The starting design is a 63-residue helical minibinder against a DUF47 family protein from a Chlamydiota bacterium.

Target: MLKFSKIFGSNPFKLLMAHMQIVSSSMEKLQEAIDCTLNGKYHDIGPIVSELSKIEFNADSLKLEIRNSITRAFFPIIRKEDVLELVILQDMIANKALEAGNVLSYRELEFFETLKPLFIDYNQKCLDVFLDTKKVVLELTDLLEASFGGPEFERVRNMVEITAHKEYESDLLRQRLMKELYALSAHDKNFTLFYQTNKFIETLGQIAHVCEGLALKILLTLDKN

Starting binder: SEDREFRERLRDLRRRFARAKGGSDQSSLTVDVVELLFDASRSGDDEVADQVEDLLLRVLDRQ

Backbone model:
């Protein structure tokens, strides 16, 4: 089967763009599940996570197809190994989004009320890191079409620096959030609630960390030439 | 038949692409286009798969 032969033959970054749009859909579903959790709409989470699982399967399938197809043609500007590394990092985001959604679906996560404001800030910062990373990926495809130059490289470098700073800020929020969770858990012997809350917060932070790594990898890939 | 179902899905996706101007959800559209591409390819419907790849190119070019 000659899947993606037209797209791959023209510009491999379009396949990265397609994959990133699928990853973005998985992140949107994760945010829906988070909103349901925070608002006590626990019966809505299962269907949302089922849909998230289908989206993650599509992302994984596209990654595998990109890997299988990459041997046929290649551009002189970027190595096929670099494209594979980028799609693997992008796919990790979808993988982690599903993992986070699954954690929310295992039981009704009754979030500590006093923790909710700090968690909302933390979740928003993690989402902002992802959205910035998505912009870097989409910018990469535009740059290839417009003949990449010095000013465009500097724009990407600035975008990546902003992303890295936001990821740093998300980690500071995560540390504050963990201190509060441990303090609240000293008075509440519900270990299942503690473990589920802790696992969710850490998995969300892993998403932000992978996003920063992806943005940095794009910059490093472009800097080679 | 599967071919008829795939062609109906393709027709619907083309309509969504035409309507998406000005307020589009590119992520959701991309997911559904890729899903149809895989379904048609797995069934051996090469004509539909080719047309779906053309649509995917148009979706990506508009971004």
């Amino acid at each position: 089967m000659l899947k993606f032969s037209k797209i791959f033959g023209s510009n491999p970054f379009k396949l990265l763009m397609a994959h990133m749009q699928i990853v973005s859909s998985s992140m949107e579903k994760l945010q829906e599940a988070i909103d349901c959790t925070l608002n006590g709409k626990y019966h809505d989470i299962g269907p949302i996570v089922s849909e998230l699982s289908k989206i993650e399967f599509n992302a994984d399938s596209l990654k595998l197809e990109i890997r299988n197809s990459i041997t046929r043609a290649f551009f002189p500007i970027i190595r096929k190994e670099d494209v594979l590394e980028l799609v693997i990092l992008q796919d990790m985001i979808a993988n982690k989004a599903l993992e986070a959604g699954n954690v929310l679906s295992y039981r009704e996560l009754e979030f500590f009320e006093t923790l909710k404001p700090l968690f909302i800030d933390y979740n928003q910062k993690c989402l902002d890191v992802f959205l910035d990373t998505k912009k870097v990926v989409l910018e990469l495809t535009d740059l290839l079409e417009a003949s990449f130059g010095g000013p465009e490289f500097e724009r990407v470098r600035n975008m990546v620096e902003i992303t890295a700073h936001k990821e740093y800020e998300s980690d500071l929020l995560r540390q504050r959030l963990m201190k509060e969770l441990y303090a609240l858990s000293a008075h509440d012997k519900n270990f299942t609630l503690f473990y589920q809350t802790n696992k969710f917060i850490e998995t969300l932070g892993q998403i932000a960390h992978v996003c920063e790594g992806l943005a940095l990898k794009i910059l490093l890939t472009l800097d080679k030439n | 038949s599967e071919d008829r179902e795939f062609r109906e899905r393709l027709r619907d996706l083309r309509r969504r692409f035409a309507r998406a101007k000005g307020g589009s959800d590119q992520s959701s559209l991309t997911v559904d286009v890729v899903e149809l591409l895989f379904d048609a390819s797995r069934s051996g419907d090469d004509e539909v798969a080719d047309q779906v790849e053309d649509l995917l190119l148009r979706v990506l070019d508009r971004q």

All structures and binding outcomes here are computed predictions, and none has been measured.

The binder sits on its second and third helices. Helix 2 runs from target Q21 and S24, across target I22, to target F4 and L62. Helix 3 holds the target's N-terminal segment and forms salt bridges with target K6 and K14. Each step mutates the reference, the best design so far. Residues belong to the binder unless labelled as the target's.

## Step 1: positions 27, 49 and 53

S27M replaces a serine hydrogen-bonded to target Q21 and S24, and A49P a residue without lasting contact. E53S shortens a glutamate that hydrogen-bonds to the backbone of target S5, K6 and I7. The variant is predicted to engage the target less strongly than the reference.

M27 makes only nonbonded contacts, P49 grazes target K3, and S53 bonds to that lysine's backbone instead. D50 loses its salt bridge to target K6. The lost polar contacts probably outweigh the gains.

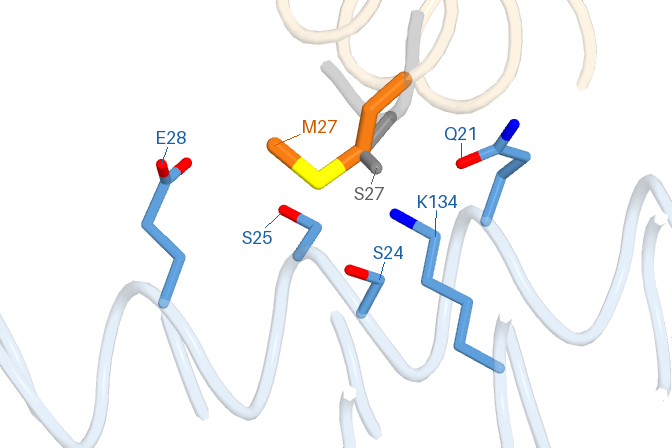
S27M beside target Q21, S24, S25 and E28, with the old side chain gray, the new one orange and target residues blue. The close-ups each come from a single predicted structure, whose polar contacts are dashed; the text counts only contacts that most of the models share.

## Step 2: positions 27, 38 and 60

S27N alters the same serine. F38Y adds a hydroxyl to a ring lying against target F4 and L62, and L60R charges a leucine resting on target K14, M17 and A18. The modelled complex appears far less stable than the reference.

No reliable pose emerges. Arginine may be repelled by target K14, though the three effects cannot be separated.

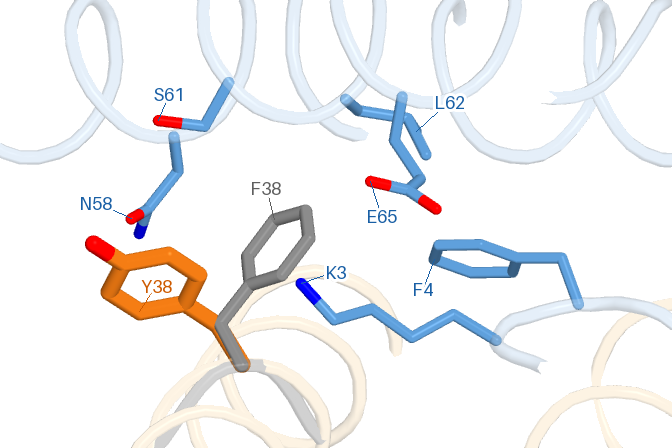
F38Y, laid onto the reference pose, near target F4, S61, L62 and E65.

## Step 3: positions 28 and 63

S28A changes a serine with no steady contact. Q63S shortens the last residue, which touches target M17 and hydrogen-bonds to target Q21. In silico, the pair should raise affinity, and this variant becomes the reference.

A28 brushes target S25, and S63 keeps a bond to target Q21, while S27 loses its bond to that residue's backbone. These contacts do not explain the gain, though alanine may stabilize helix 2.

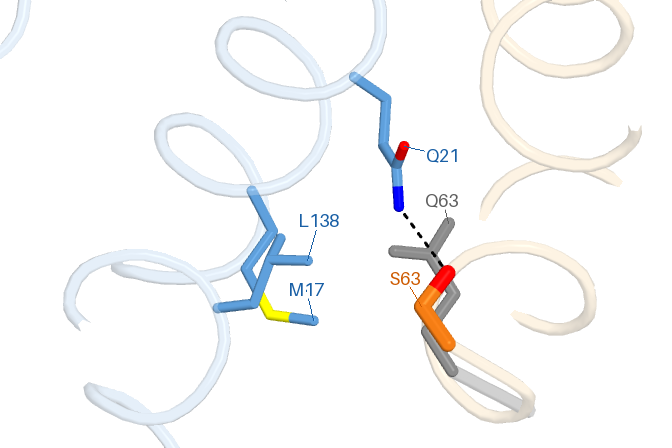
Q63S beside target M17 and Q21.

## Step 4: positions 37, 50, 53 and 60

L37A trims a contact with target F4, and D50E lengthens a partner of target K6. E53I replaces the backbone-binding glutamate, and L60K the leucine by target K14. The interface is expected to become much weaker.

The binder cannot be placed with confidence. Isoleucine cannot make glutamate's side-chain hydrogen bonds, and lysine brings like charges together, so either may contribute.

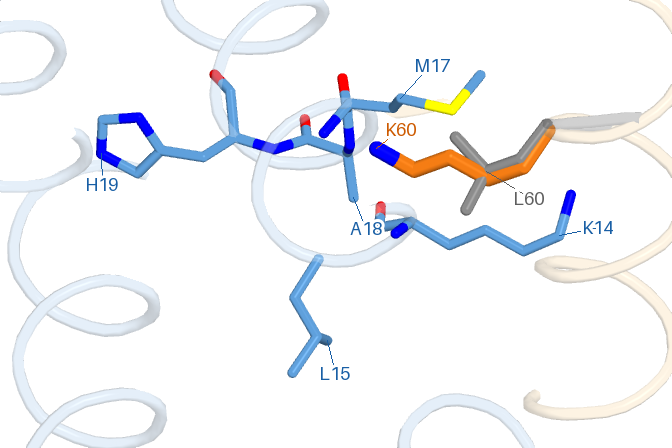
L60K, laid onto the reference pose, near target K14, M17 and A18.

## Step 5: positions 27, 38, 57 and 62

S27D adds charge by target Q21 and S24, F38R by target F4 and L62, and L57D by target K6 and I7. R62Q changes a noncontacting residue. The variant is predicted to bind less strongly than the reference.

The binder adopts a different pose. D27 moves to target I22 and N58, R38 pairs with target E65, and D57 with target K14, while Q62 stays clear. The new salt bridges apparently fail to repay the lost hydrophobic contacts.

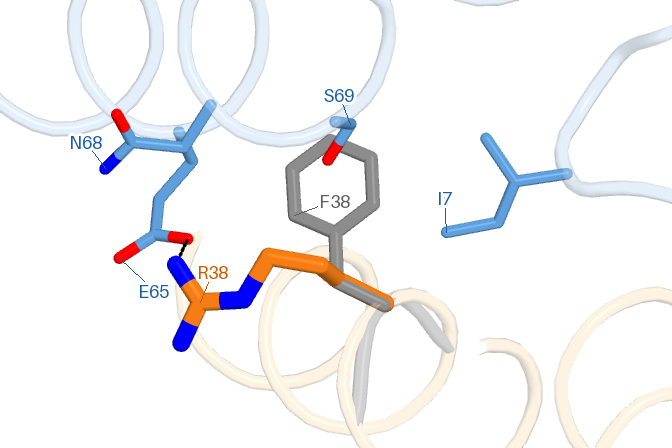
F38R near target E65, N68 and S69, with the old binder laid onto the new pose.

## Step 6: positions 27 and 38

S27D replaces the serine bonded to target Q21 and S24, and F38M swaps the ring against target L2, F4, S61 and L62 for a flexible chain. The computed complex appears far less stable than the reference.

D27 bonds to target S24 and pairs with target K134, but sits near the like charge of target E28. M38 touches target F4, L62 and E65, and V31 loses target I55. These modest changes do not readily explain so large a drop.

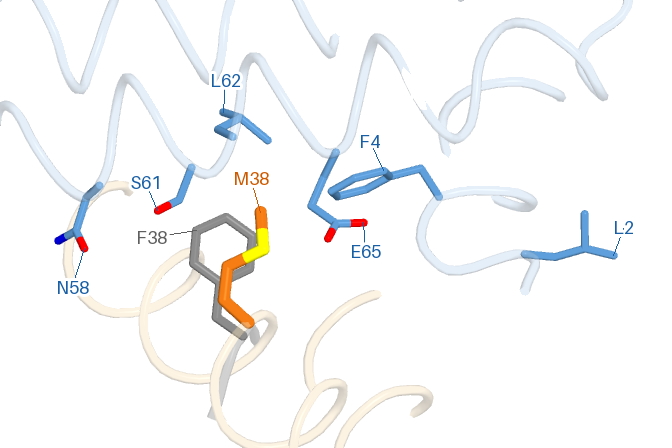
F38M among target L2, F4, S61, L62 and E65.

## Step 7: positions 54 and 60

D54Y removes a salt bridge to target K6, and L60W enlarges the leucine on target M17 and A18. In silico, they should lower affinity sharply.

Y54 finds no steady partner, while W60 also reaches target F8. The pose shifts, separating S27 from target S24 and S25, and T30 from target A18. Tryptophan's bulk may displace helix 2, compounding the lost salt bridge.

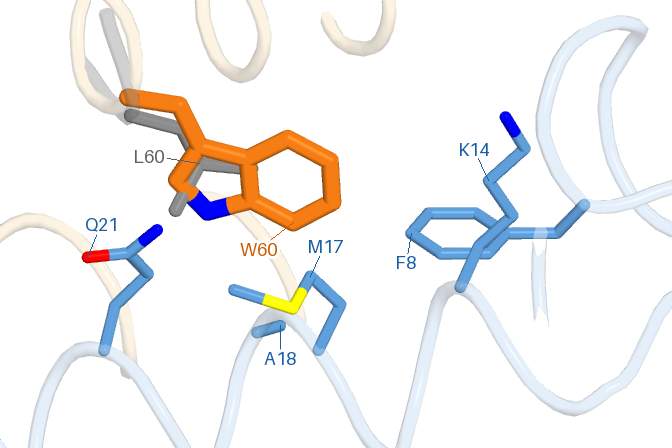
L60W near target F8, K14, M17 and A18, with the old binder laid onto the new pose.

## Step 8: positions 27 and 53

S27D, beside target Q21 and S24, comes with E53K, which reverses the charge facing the backbone of target S5 to I7. The predicted interface becomes much weaker.

The pose is uncertain. Lysine cannot accept hydrogen bonds from backbone amides and may repel target K6, although D27 could share the blame.

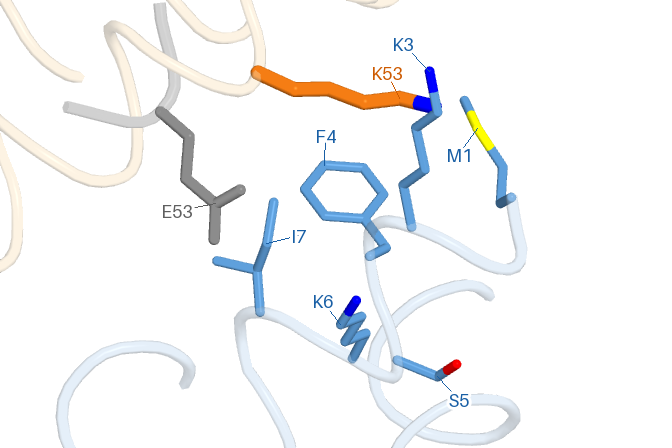
E53K beside target F4, S5, K6 and I7.

## Step 9: positions 30, 50 and 61

T30E charges a residue touching target A18 and Q21. D50W and D61Q remove salt bridges to target K6 and K14, respectively. The variant is predicted to engage the target far less strongly than the reference.

No dependable arrangement is found. Losing both acids while pressing a charge against target A18 is a plausible cause.

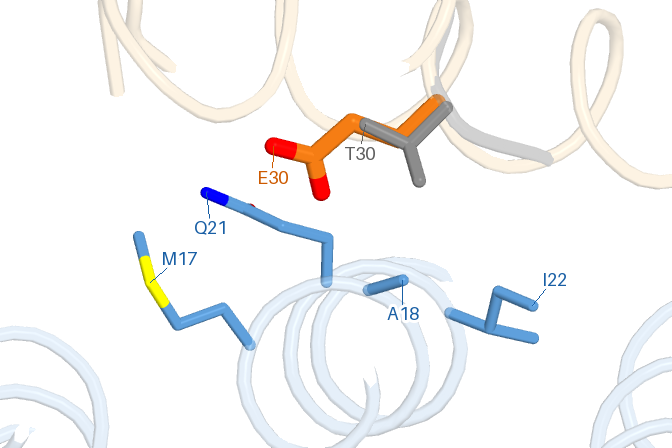
T30E, laid onto the reference pose, near target A18, Q21 and I22.

## Step 10: positions 27, 30 and 37

S27D changes the partner of target Q21 and S24. T30V swaps a hydroxyl for a methyl by target A18 and Q21, and L37I reshapes the contact with target F4. The modelled complex appears more stable, and all three mutations enter the reference.

D27 bonds to target S24 and pairs with target K134, still close to target E28. V30 extends to target I22, I37 keeps target F4, and V31 and V34 now reach target N58. D27 made the same contacts in step 6, so a better hydrophobic fit along helix 2 may be the difference.

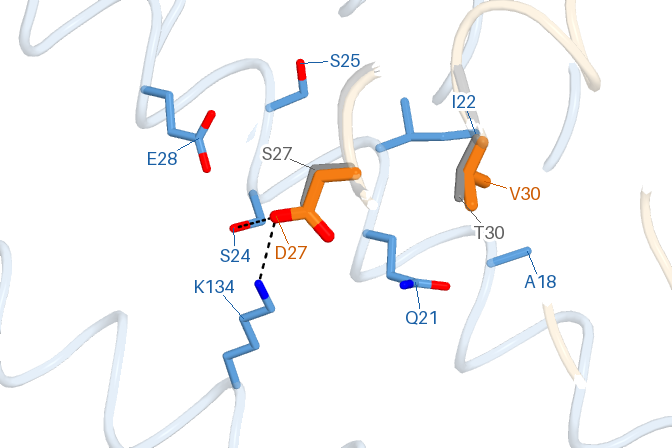
S27D and T30V near target A18, Q21, I22, S24, E28 and K134.

## Step 11: positions 24, 31, 38 and 61

S24N changes a residue grazing target E28, and V31Y enlarges the valine against target I22 and I55. F38A removes the ring by target F4 and L62, and D61S the salt bridge to target K14. In silico, affinity should fall steeply.

The prediction settles on no trustworthy pose. Crowding at 31, a cavity at 38 and the lost charge could each matter.

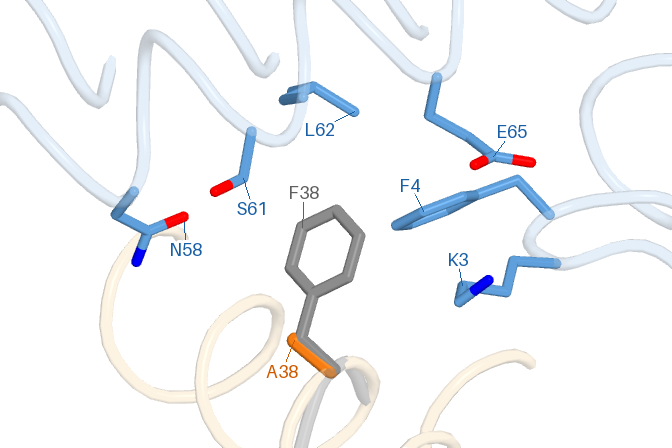
F38A, laid onto the reference pose, near target F4, S61, L62 and E65.

## Step 12: positions 31 and 53

V31E puts an acid against target I22 and I55. E53D shortens the glutamate bonded to the backbone of target F4 through I7. The interface is expected to weaken greatly.

The binder's placement is unreliable. Burying a charge is probably costly, and aspartate may fall short of the backbone.

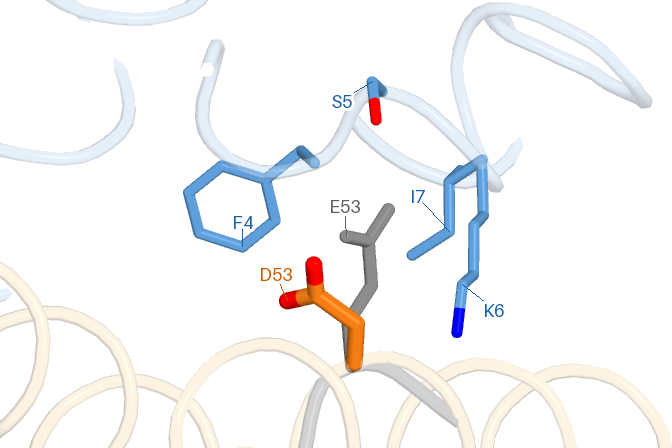
E53D, laid onto the reference pose, beside target F4, S5, K6 and I7.

## Step 13: positions 23, 26, 35 and 38

G23A changes a noncontacting glycine, while Q26T and E35G alter residues that skim target Q21 and N58, respectively. F38M replaces the ring among target K3, F4, S61, L62 and E65. The variant is predicted to engage the target more strongly, and becomes the reference.

M38 keeps all the ring's partners, T26 and G35 remain marginal, and A23 brushes target K134. S24 gains a hydrogen bond to target E28 and D27 one to target Q21, while V34 leaves target N58. Better seating of the start of helix 2 may explain the gain. D27 and M38 fared badly together in step 6, so their value seems to depend on their neighbours.

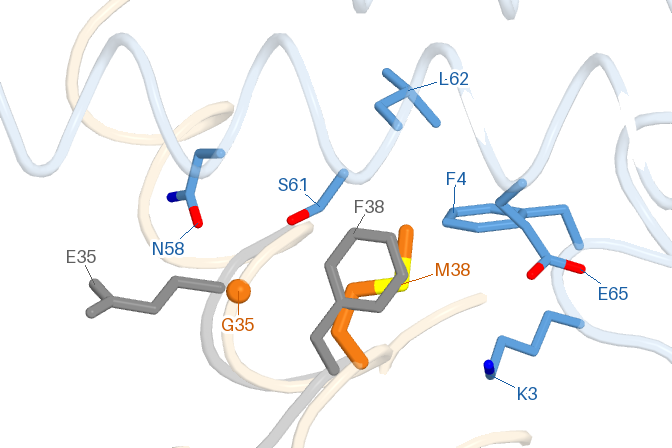
F38M and E35G near target F4, N58, S61, L62 and E65.

## Step 14: positions 24, 35 and 53

S24D replaces the serine bonded to target E28, G35R adds bulk by target N58, and E53R replaces the backbone-binding glutamate. The computed complex appears far less stable than the reference.

No convincing pose results. Both D24 and R53 would face like charges, at target E28 and K6, which may explain the loss.

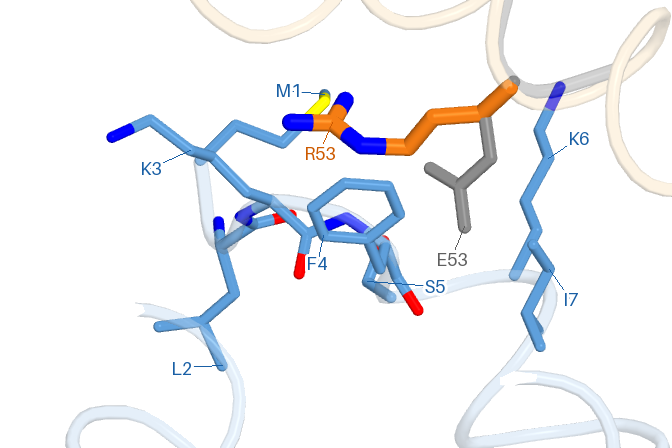
E53R, laid onto the reference pose, beside target K3, F4, S5, K6 and I7.

## Step 15: positions 8, 42 and 47

E8A, R42K and E47D change one residue on each helix, none in steady contact with the target. In silico, they should leave affinity about the same, and the reference stays.

The new side chains also make no lasting contact, which probably accounts for the tie.

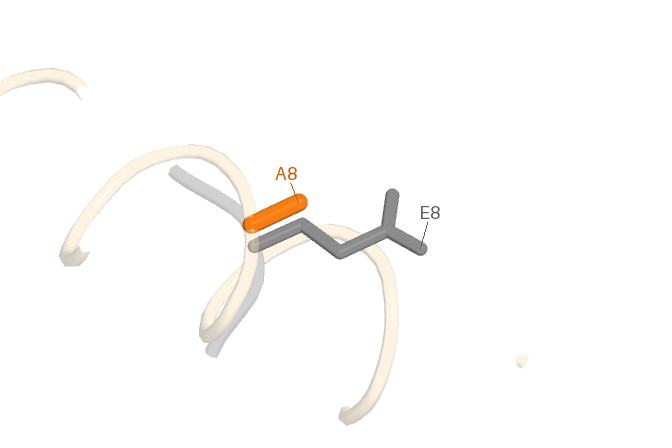
E8A, with no target residue close enough to draw.

## Step 16: positions 37, 38 and 43

I37L restores leucine against target F4, M38R charges the methionine by target F4 and L62, and S43A changes a noncontacting serine. The predicted interface becomes much weaker.

The pose cannot be trusted. Leucine was tolerated at 37 earlier, so suspicion falls on arginine, which also accompanied the changed pose in step 5.

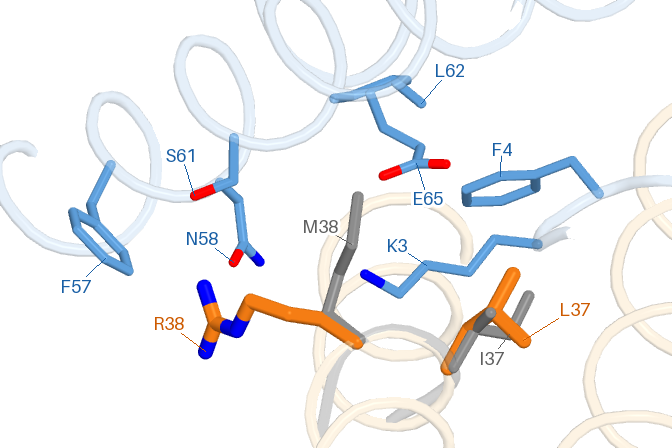
M38R and I37L, laid onto the reference pose, near target K3, F4, L62 and E65.

## What the predictions favor

The best design comes from step 13 and carries G23A, Q26T, S27D, S28A, T30V, E35G, L37I, F38M and Q63S. It has a confidently modelled interface and is predicted to bind far better than the start.

Final binder: SEDREFRERLRDLRRRFARAKGASDTDALVVDVVGLIMDASRSGDDEVADQVEDLLLRVLDRS

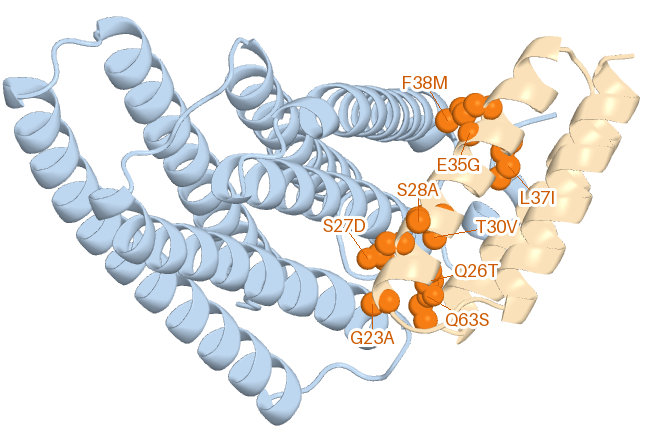
The final complex, with the target pale blue, the binder pale orange and side chains that differ from the start as orange spheres.

Mutations always came in groups, so preferences at single positions are inferences. Along helix 2, the predictions favor compact hydrophobic residues: valines at 30, 31 and 34 around target I22, isoleucine or leucine at 37 against target F4, and methionine or phenylalanine at 38 by target F4 and L62. At the polar end, S24 bonds to target E28, and D27, given suitable neighbours, links target Q21, S24 and K134.

On helix 3, they favor glutamate at 53 to hold the target's N-terminal backbone, since every variant replacing it fared worse. Acids at 50, 54 and 61 meet target K6 and K14, while leucines at 56, 57 and 60 cover target F4, I7, M17 and A18. The changes to avoid are charges in the hydrophobic contacts, large aromatics at 31 or 60, and the loss or reversal of the acids facing the target's lysines.